# Binder edits against an AbiEii/AbiGii toxin family protein

The target is a bacterial nucleotidyl transferase AbiEii/AbiGii toxin family protein.

Target sequence: MLNQYLIEKMARDQKIAPLNIIREYLEIETLSQLSKTGLSADVIFYGGTALRLAYGSFRYSEDLDFLLVRKRKSNINDLEKAMMAVALENQGVSVEEVIEKRQTIFGLLHIKNPILKHAIRIKIEISKKKNGIKSENVLLFSPASNKEVIFPVATMASLHWLKAKAMRAREMPRDWFDYWYLCQKLRMEKEKKIKFPFAKQEFSRELKRWLPQDKWKIITNVIKFYANGKN

Starting minibinder: MSRREKIREILEDEDKFDKFLELFAKAMGISEEEFDKLYYDEFRFRLKFWIDESDSDSYFDEQLDEFFDDYGVSDESIEKIFKKVF

Computed backbone of the complex, before any changes:
């Protein structure tokens, strides 16, 4: 576990609340342990955390999202083994839940740290839905960790398609940030049917929880992207 | 007392900070419990960060004003909150 001095220094340097530093450190620790199990050959890493760690997105993210591409009876046991290894090596971390549901394999890490008022959680969700998602092996990067982790990650084109689907299913400001980011990286316009559903204050307030302060000016660009209809 | 000095005093006094958060959450129209779960760590970090890092009281006031506006809490409401805390 990172010590308190390093967590606070990183939070100041990155201009983000310390909970994001702690959580990202443990996300990398979890991905490292998963990469040492057979599960890493059976899943594709995706979602906002993959967009950050593999493709340089600016926002922090709270979940580890995976797509199951090869079903084995060992899948849940490999997840539990990885989570238990993280808990063993990191004081204040425990495995709250590991369960196989109809459509998902679910894990939940519970994290206590003296600098946090409330415990935080990392949700690990492996979707069983069939998909034709393309992936590539990517060396993951975080300023919070020195560990070298290579993991199969959905391509940016696949992430773009998945985010477009997520935006139609729910109204989450972070999904709209991610879709904007992917459109910029891929040089794509937004789909014409997409209409911005958020009040400016709500959108800004939510995104500022996940963005370093020196990236807050980007929020205006995201709003403009959706207002202009074509970029 | 400047807004920077008021915020510094609030952050250093647990009772003042608790009262400030209670009144702030009320001005937002949400429960104190909901505020704590969603915004406490970000809120505390940002206030502390600007206390420590702002080059001037004018810059501090500008950052604070924009921040509170995102939460839907007006300058008028903030001044009322300060009067009740102090």
């Amino acid at each position: 576990m990172l010590n308190q001095y390093l967590i606070e220094k990183m939070a100041r340097d990155q201009k983000i609340a310390p909970l994001n530093i702690i959580r990202e450190y443990l996300e990398i620790e979890t991905l490292s342990q998963l990469s040492k199990t057979g599960l890493s050959a059976d899943v594709i890493f995706y979602g906002g955390t993959a967009l950050r760690l593999a493709y340089g997105s600016f926002r922090y993210s709270e979940d580890l999202d995976f797509l199951l591409v090869r079903k084995r009876k060992s899948n849940i046991n490999d997840l539990e083994k990885a989570m238990m290894a993280v808990a063993l090596e990191n004081q204040g971390v425990s495995v709250e839940e590991v369960i196989e549901k109809r459509q998902t394999i679910f894990g939940l890490l519970h994290i206590k740290n003296p600098i946090l008022k409330h415990a935080i959680r990392i949700k690990i969700e492996i979707s069983k839905k069939k998909n034709g998602i393309k992936s590539e092996n990517v060396l993951l990067f975080s300023p919070a960790s020195n560990k070298e982790v290579i993991f199969p990650v959905a391509t940016m084109a696949s992430l773009h398609w998945l985010k477009a689907k997520a935006m139609r299913a729910r109204e989450m400001p972070r999904d709209w940030f991610d879709y904007w980011y992917l459109c910029q990286k891929l040089r794509m316009e937004k789909e014409k049917k997409i209409k911005f559903p958020f009040a400016k204050q709500e959108f800004s307030r939510e995104l500022k929880r996940w963005l370093p302060q020196d990236k807050w000016k980007i929020i205006t660009n995201v709003i403009k992207f959706y207002a202009n209809g074509k970029n | 007392m400047s807004r920077r000095e008021k915020i510094r005093e609030i952050l250093e006094d647990e009772d003042k900070f608790d009262k400030f958060l209670e009144l702030f959450a009320k001005a937002m129209g949400i429960s104190e419990e909901e505020f704590d779960k969603l915004y406490y760590d970000e809120f505390r970090f940002r206030l502390k960060f600007w206390i420590d890092e702002s080059d001037s009281d004018s810059y501090f006031d500008e950052q604070l004003d924009e921040f509170f506006d995102d939460y839907g809490v007006s300058d008028e409401s903030i001044e009322k909150i300060f009067k009740k805390v102090f």

All structures and binding outcomes here are computed predictions, not measurements.

## Helix 3 and its contacts with helix 4's target partners

Trial 1. Does L38F+E42Q bring about stronger predicted binding than the starting design, our first parent sequence? In binder helix 3, L38 hydrogen-bonds through its backbone to target R209, and E42 rests against that arginine.

Result: No, predicted binding weakens sharply. Both new residues touch R209 and Q42 bonds to its backbone, but binder Y39 loses its hydrogen bond to target R205. Removing an acid beside an arginine may also hurt.

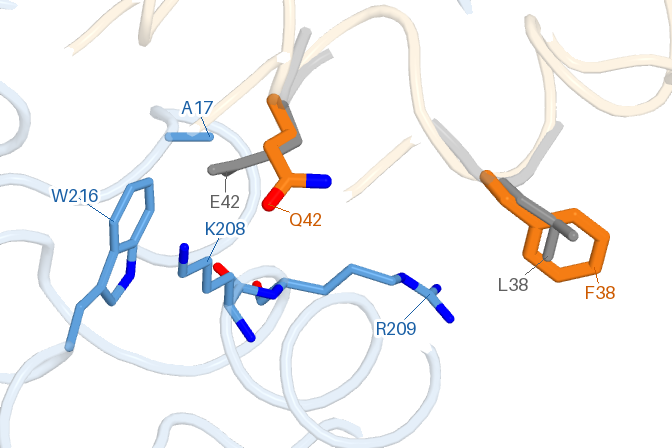
L38F+E42Q near target K208, R209 and W216, with old side chains gray, new ones orange and target residues blue. The close-ups each come from a single predicted structure, whose polar contacts are dashed; a bond that most other predictions lack is treated as absent in the text.

Trial 2. Would swapping in F45N+F49A improve the parent sequence? Binder F45 lies across target A11, K15, I16, A17 and P18, while F49 leans on K15.

Result: No, a large setback is predicted. The variant has no reliable placement, probably because removing both rings strips away much of the nonpolar contact.

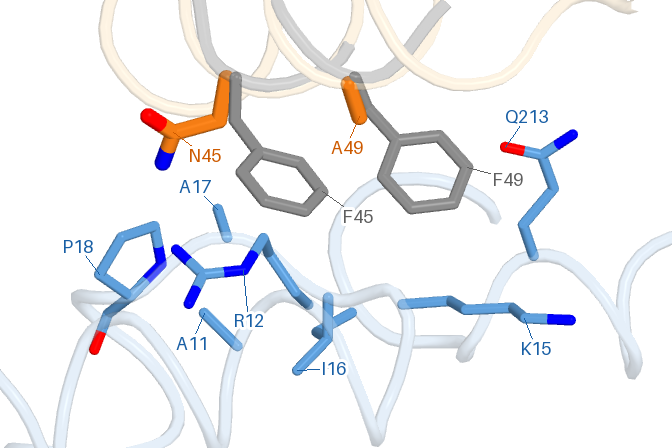
F45N+F49A laid onto the parent sequence's pose, beside target A11 and K15 to P18.

Trial 3. If the binder carried E42N+F67M, would it bind more strongly? Its E42 meets target R209, and F67, in helix 4, only grazes W216.

Result: No, it is expected to bind far more weakly. N42 just brushes the target, M67 makes no lasting contact, and binder Y39, R46 and W50 lose hydrogen bonds. The shorter, neutral residue at 42 may support its neighbors poorly.

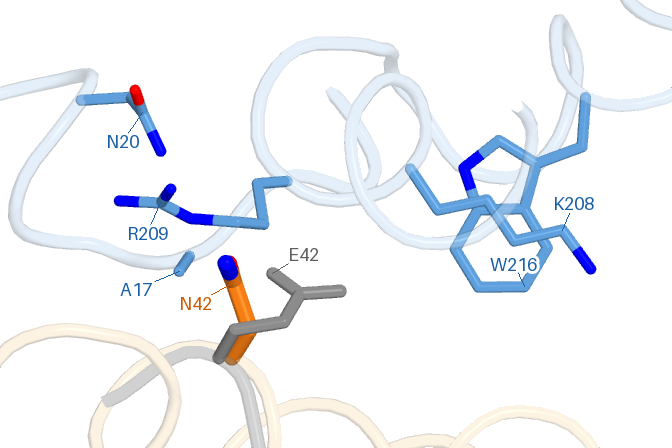
E42N near target A17, N20 and R209.

Trial 4. What happens to binding with L38M+Y71R? Binder L38 bonds to target R209, and Y71 lies against R205.

Result: Predicted binding decreases greatly. M38 scarcely reaches R209, and hydrogen bonds from binder Y39 to R205 and D70 to S204 disappear. R71 still touches R205, plausibly an unfavorable pairing of positive charges.

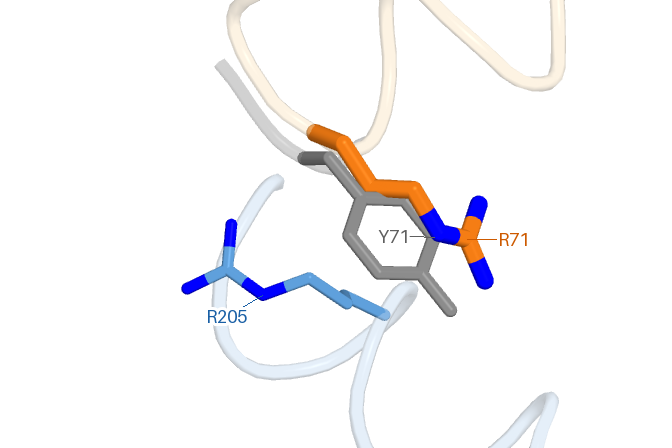
Y71R beside target R205.

Trial 5. Does L38F+F45M compromise binding? Binder L38 bonds to target R209, while F45 covers A11 and the stretch from K15 to P18.

Result: Yes, severely, in the prediction. No dependable pose emerges. Flexible methionine may be a poor substitute for a flat ring, though L38F could share the blame.

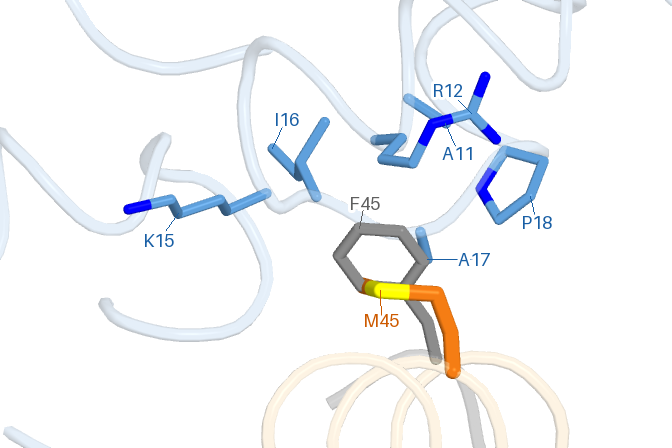
F45M beside target A11, R12 and K15 to P18.

Trial 6. Does D41E+R46N strengthen binding? Binder D41 touches target L19, while R46 bonds to the K15 backbone and rests on W216.

Result: Yes, stronger binding is predicted, and this becomes the parent sequence. E41 keeps L19, adds L116 and hydrogen-bonds to the K117 backbone. N46 keeps W216 and bonds to Q213. Longer reach at 41 and less positive charge facing a basic surface could both help.

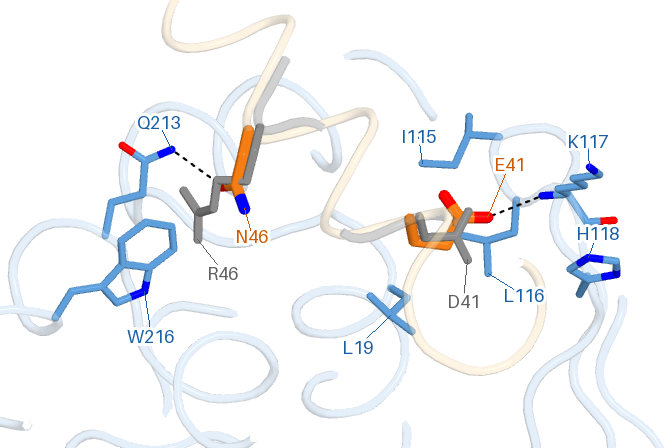
D41E+R46N with target L19, L116, K117, Q213 and W216.

## The acidic and aromatic contacts

Trial 7. Would F49L+D70K improve on the parent sequence? Binder F49 now touches target K15 and Q213. D70 hydrogen-bonds to S204 and, through its backbone, R205, and forms a salt bridge with K208.

Result: No, the predicted setback is large. L49 retains both partners, but K70 merely touches S204 and K208. Replacing an attractive charge pair with two lysines is the likelier cause.

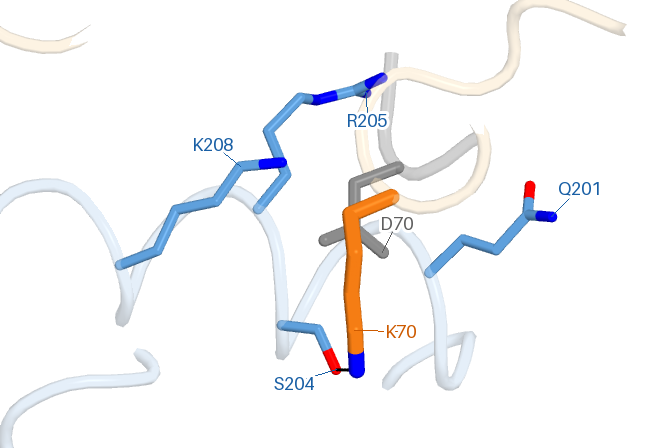
D70K near target S204, R205 and K208.

Trial 8. If the binder carried D36E+N46D, would binding get stronger? Its D36 pairs with target K117 and touches H118, while N46 bonds to Q213 and rests on W216.

Result: No, modeled binding falls steeply, and the pose becomes uncertain. The contacts do not explain why, but extra negative charge evidently does not guarantee a gain.

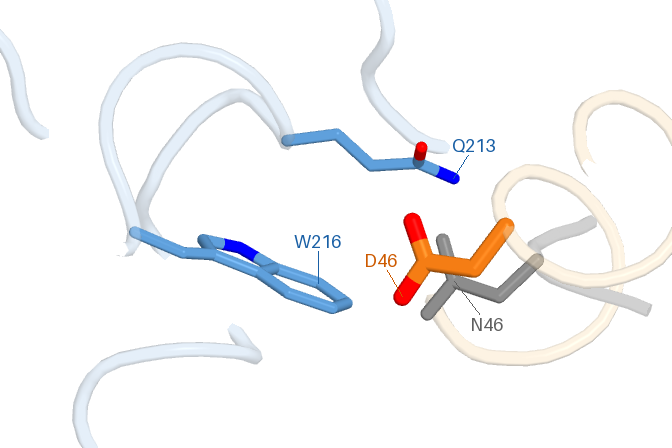
N46D laid onto the parent sequence's pose, near target Q213 and W216.

Trial 9. Suppose D70L+Y71L is introduced: what happens to binding? Binder D70 engages target S204, R205 and K208, and Y71 lies against R205.

Result: Predicted binding decreases sharply. Both leucines touch K208, L70 reaches W216, and the L71 backbone bonds to R205. However, binder Y39 and D69 lose hydrogen bonds to R205 and Q201. Leucine probably cannot replace the polar network around D70.

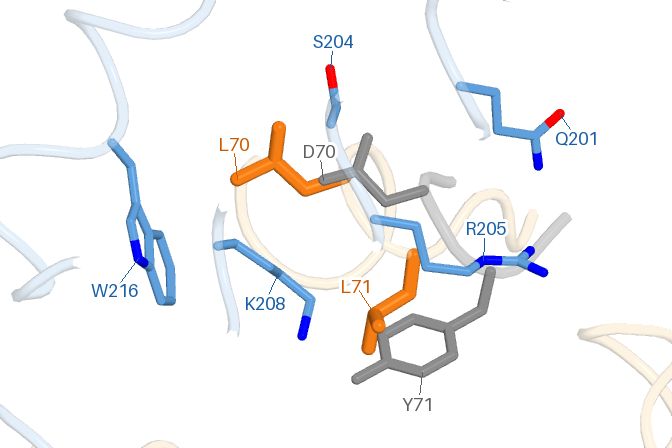
D70L+Y71L among target S204, R205, K208 and W216.

Trial 10. Does F45L+W50M compromise binding? Binder F45 spans target A11, R12 and K15 to P18, while W50 hydrogen-bonds to Q213 and lies against W216.

Result: Yes, a heavy loss is predicted, with no trustworthy pose. Both replacements are hydrophobic, which suggests that ring shape or tryptophan's hydrogen bond matters too.

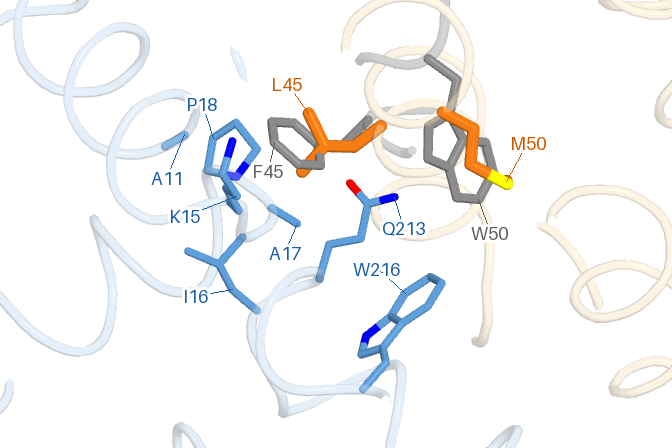
F45L+W50M near target K15 to P18, Q213 and W216.

Trial 11. Does F67Y+Y71F bring about stronger binding? Binder F67 now rests on target W216, and Y71 on R205.

Result: Yes, predicted binding is stronger, and both edits join the parent sequence. Each ring keeps its partner, and neither gains a hydrogen bond to the target. Adding one hydroxyl and removing another preserves aromatic packing, but the contacts leave the gain unexplained.

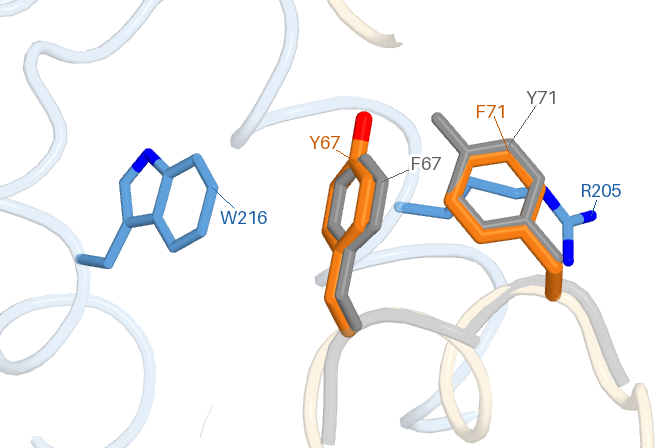
F67Y+Y71F beside target W216 and R205.

## Along helix 3

Trial 12. Would swapping in L38D+F49Y improve the parent sequence? Binder L38 bonds through its backbone to target R209, and F49 touches K15 and Q213.

Result: No, it is predicted to be a lateral change. D38 and Y49 keep those contacts, probably because the backbone bond needs no leucine and tyrosine retains the ring.

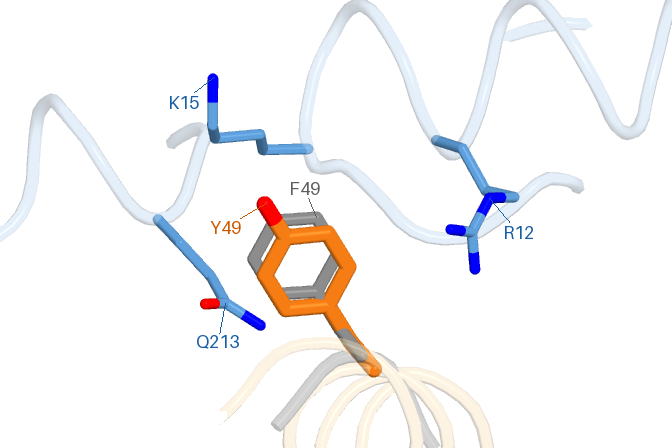
F49Y near target R12, K15 and Q213.

Trial 13. If the binder carried M1G+F49Y, would binding get stronger? Its terminal M1 has no lasting target contact, while F49 meets K15 and Q213.

Result: No, predicted binding stays about the same. G1 remains off the interface and Y49 keeps both partners, so the added hydroxyl appears to contribute little.

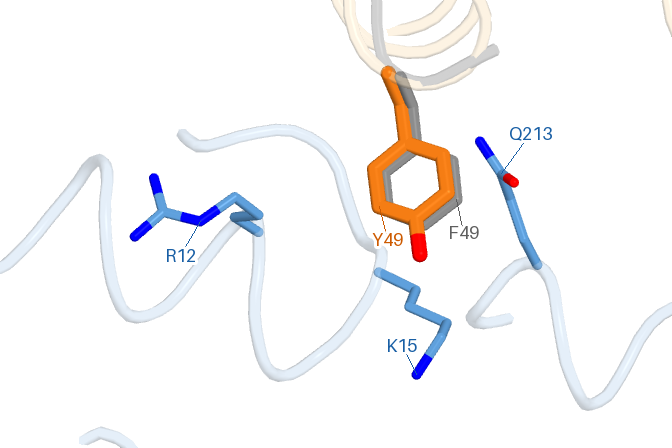
F49Y with target K15 and Q213.

Trial 14. What happens to binding with F45Y+W50Y? Binder F45 covers target A11, R12 and K15 to P18, and W50 engages Q213 and W216.

Result: Predicted binding decreases. Y45 hydrogen-bonds to the A11 and I16 backbones but loses R12 and P18, while Y50 only skims Q213 and W216. The new bonds apparently fail to offset the lost packing and tryptophan's hydrogen bond.

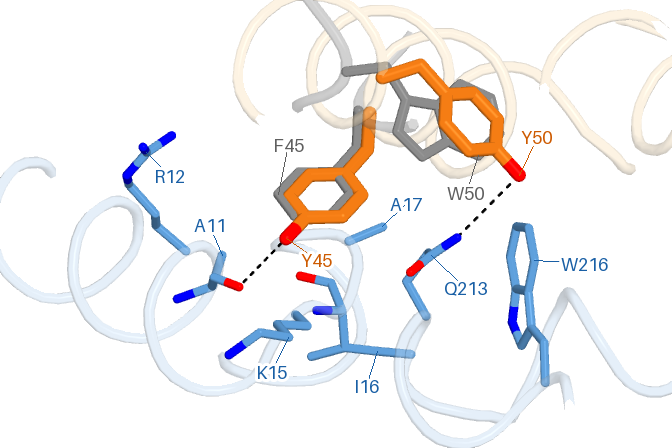
F45Y+W50Y near target A11, I16, Q213 and W216.

Trial 15. Does D36N+L38D compromise binding? Binder D36 forms a salt bridge with target K117 and a hydrogen bond with H118, while L38 bonds to R209.

Result: No, it roughly matches the parent sequence in predicted binding. N36 loses its contacts, but D38 gains a salt bridge with R209, and binder E14 gains one with K117. These may compensate.

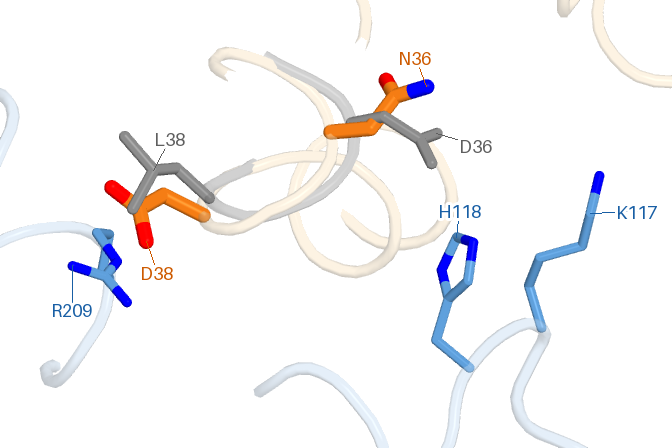
D36N+L38D with target K117, H118 and R209.

Trial 16. Does L38D+F86L strengthen binding? Binder L38 bonds to target R209, while terminal F86 has no steady partner on the target.

Result: No, predicted binding is essentially unchanged. L86 stays clear of the target. D38 keeps the backbone bond and touches R209 without a salt bridge, suggesting that pairing is unreliable.

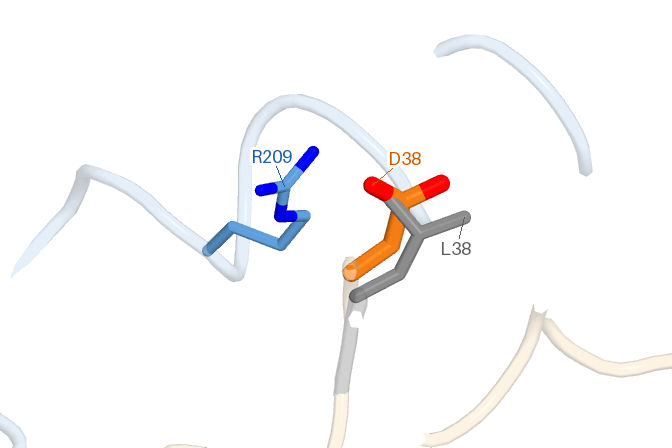
L38D beside target R209.

Trial 17. Would D36N+R44K improve the parent sequence? Binder D36 engages target K117 and H118, whereas R44 makes no consistent target contact.

Result: No, the prediction is about level. Neither new residue holds onto the target. With no replacement salt bridge this time, the D36 contacts look dispensable.

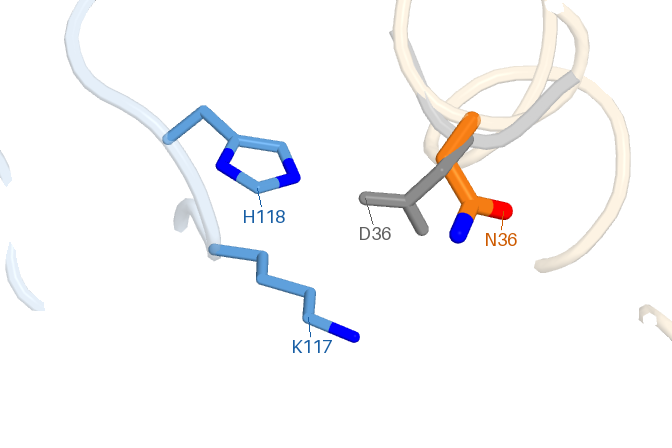
D36N near target K117 and H118.

Trial 18. If the binder carried Y40D+F49V, would binding get stronger? Its Y40 lies against target K117, and F49 against K15 and Q213.

Result: No, it is predicted to weaken. Binder D40 and E53 form salt bridges with K117 and K15, but V49 trades K15 for R12, and binder W50 loses its bond to Q213. The charge pairs seemingly cannot make up for two lost rings.

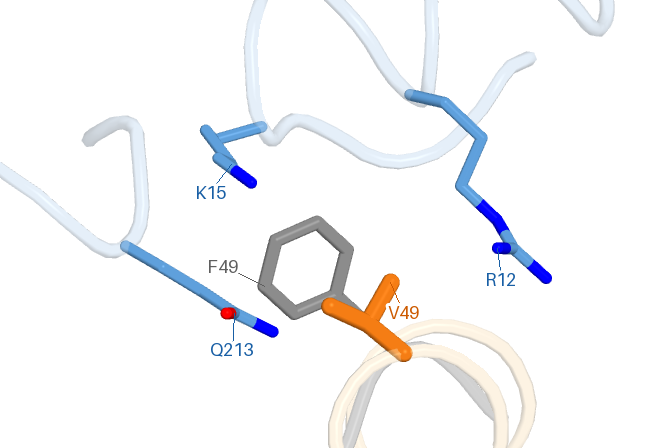
F49V near target R12, K15 and Q213.

## The whole interface

The best design carries D41E+R46N+F67Y+Y71F. It has a confidently modeled interface and is predicted to bind far better than the starting design.

Final sequence: MSRREKIREILEDEDKFDKFLELFAKAMGISEEEFDKLYYEEFRFNLKFWIDESDSDSYFDEQLDEYFDDFGVSDESIEKIFKKVF

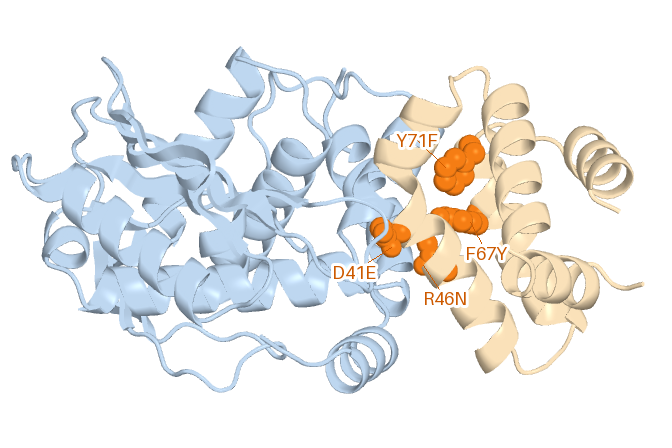
The final complex, with the target pale blue, the binder pale orange and side chains that differ from the start as orange spheres.

Because edits came in pairs, individual preferences remain inferences. The predictions favor an aromatic core on the binder: F45 over target A11, R12 and K15 to P18, W50 against Q213 and W216, and phenylalanine or tyrosine at 49. In helix 4, they favor Y67 on target W216 together with F71 on R205.

Around these rings, they favor specific polar side chains. Binder E41 reaches the target's K117 backbone, N46 bonds to Q213, Y39 bonds to R205, E42 lies against R209, and D70 links S204, R205 and K208. Binder D52 and E53 also pair with target R12, though neither was edited. Asparagine at 36, aspartate at 38 and the edits tried at the chain ends appear tolerated.

The predictions argue against removing the core rings, neutralizing E42, replacing D70, or placing positive charge at 70 or 71. Phenylalanine or methionine at 38 and the D36E+N46D pair also fare poorly. On this basic surface, an added salt bridge alone is no sign of stronger predicted binding.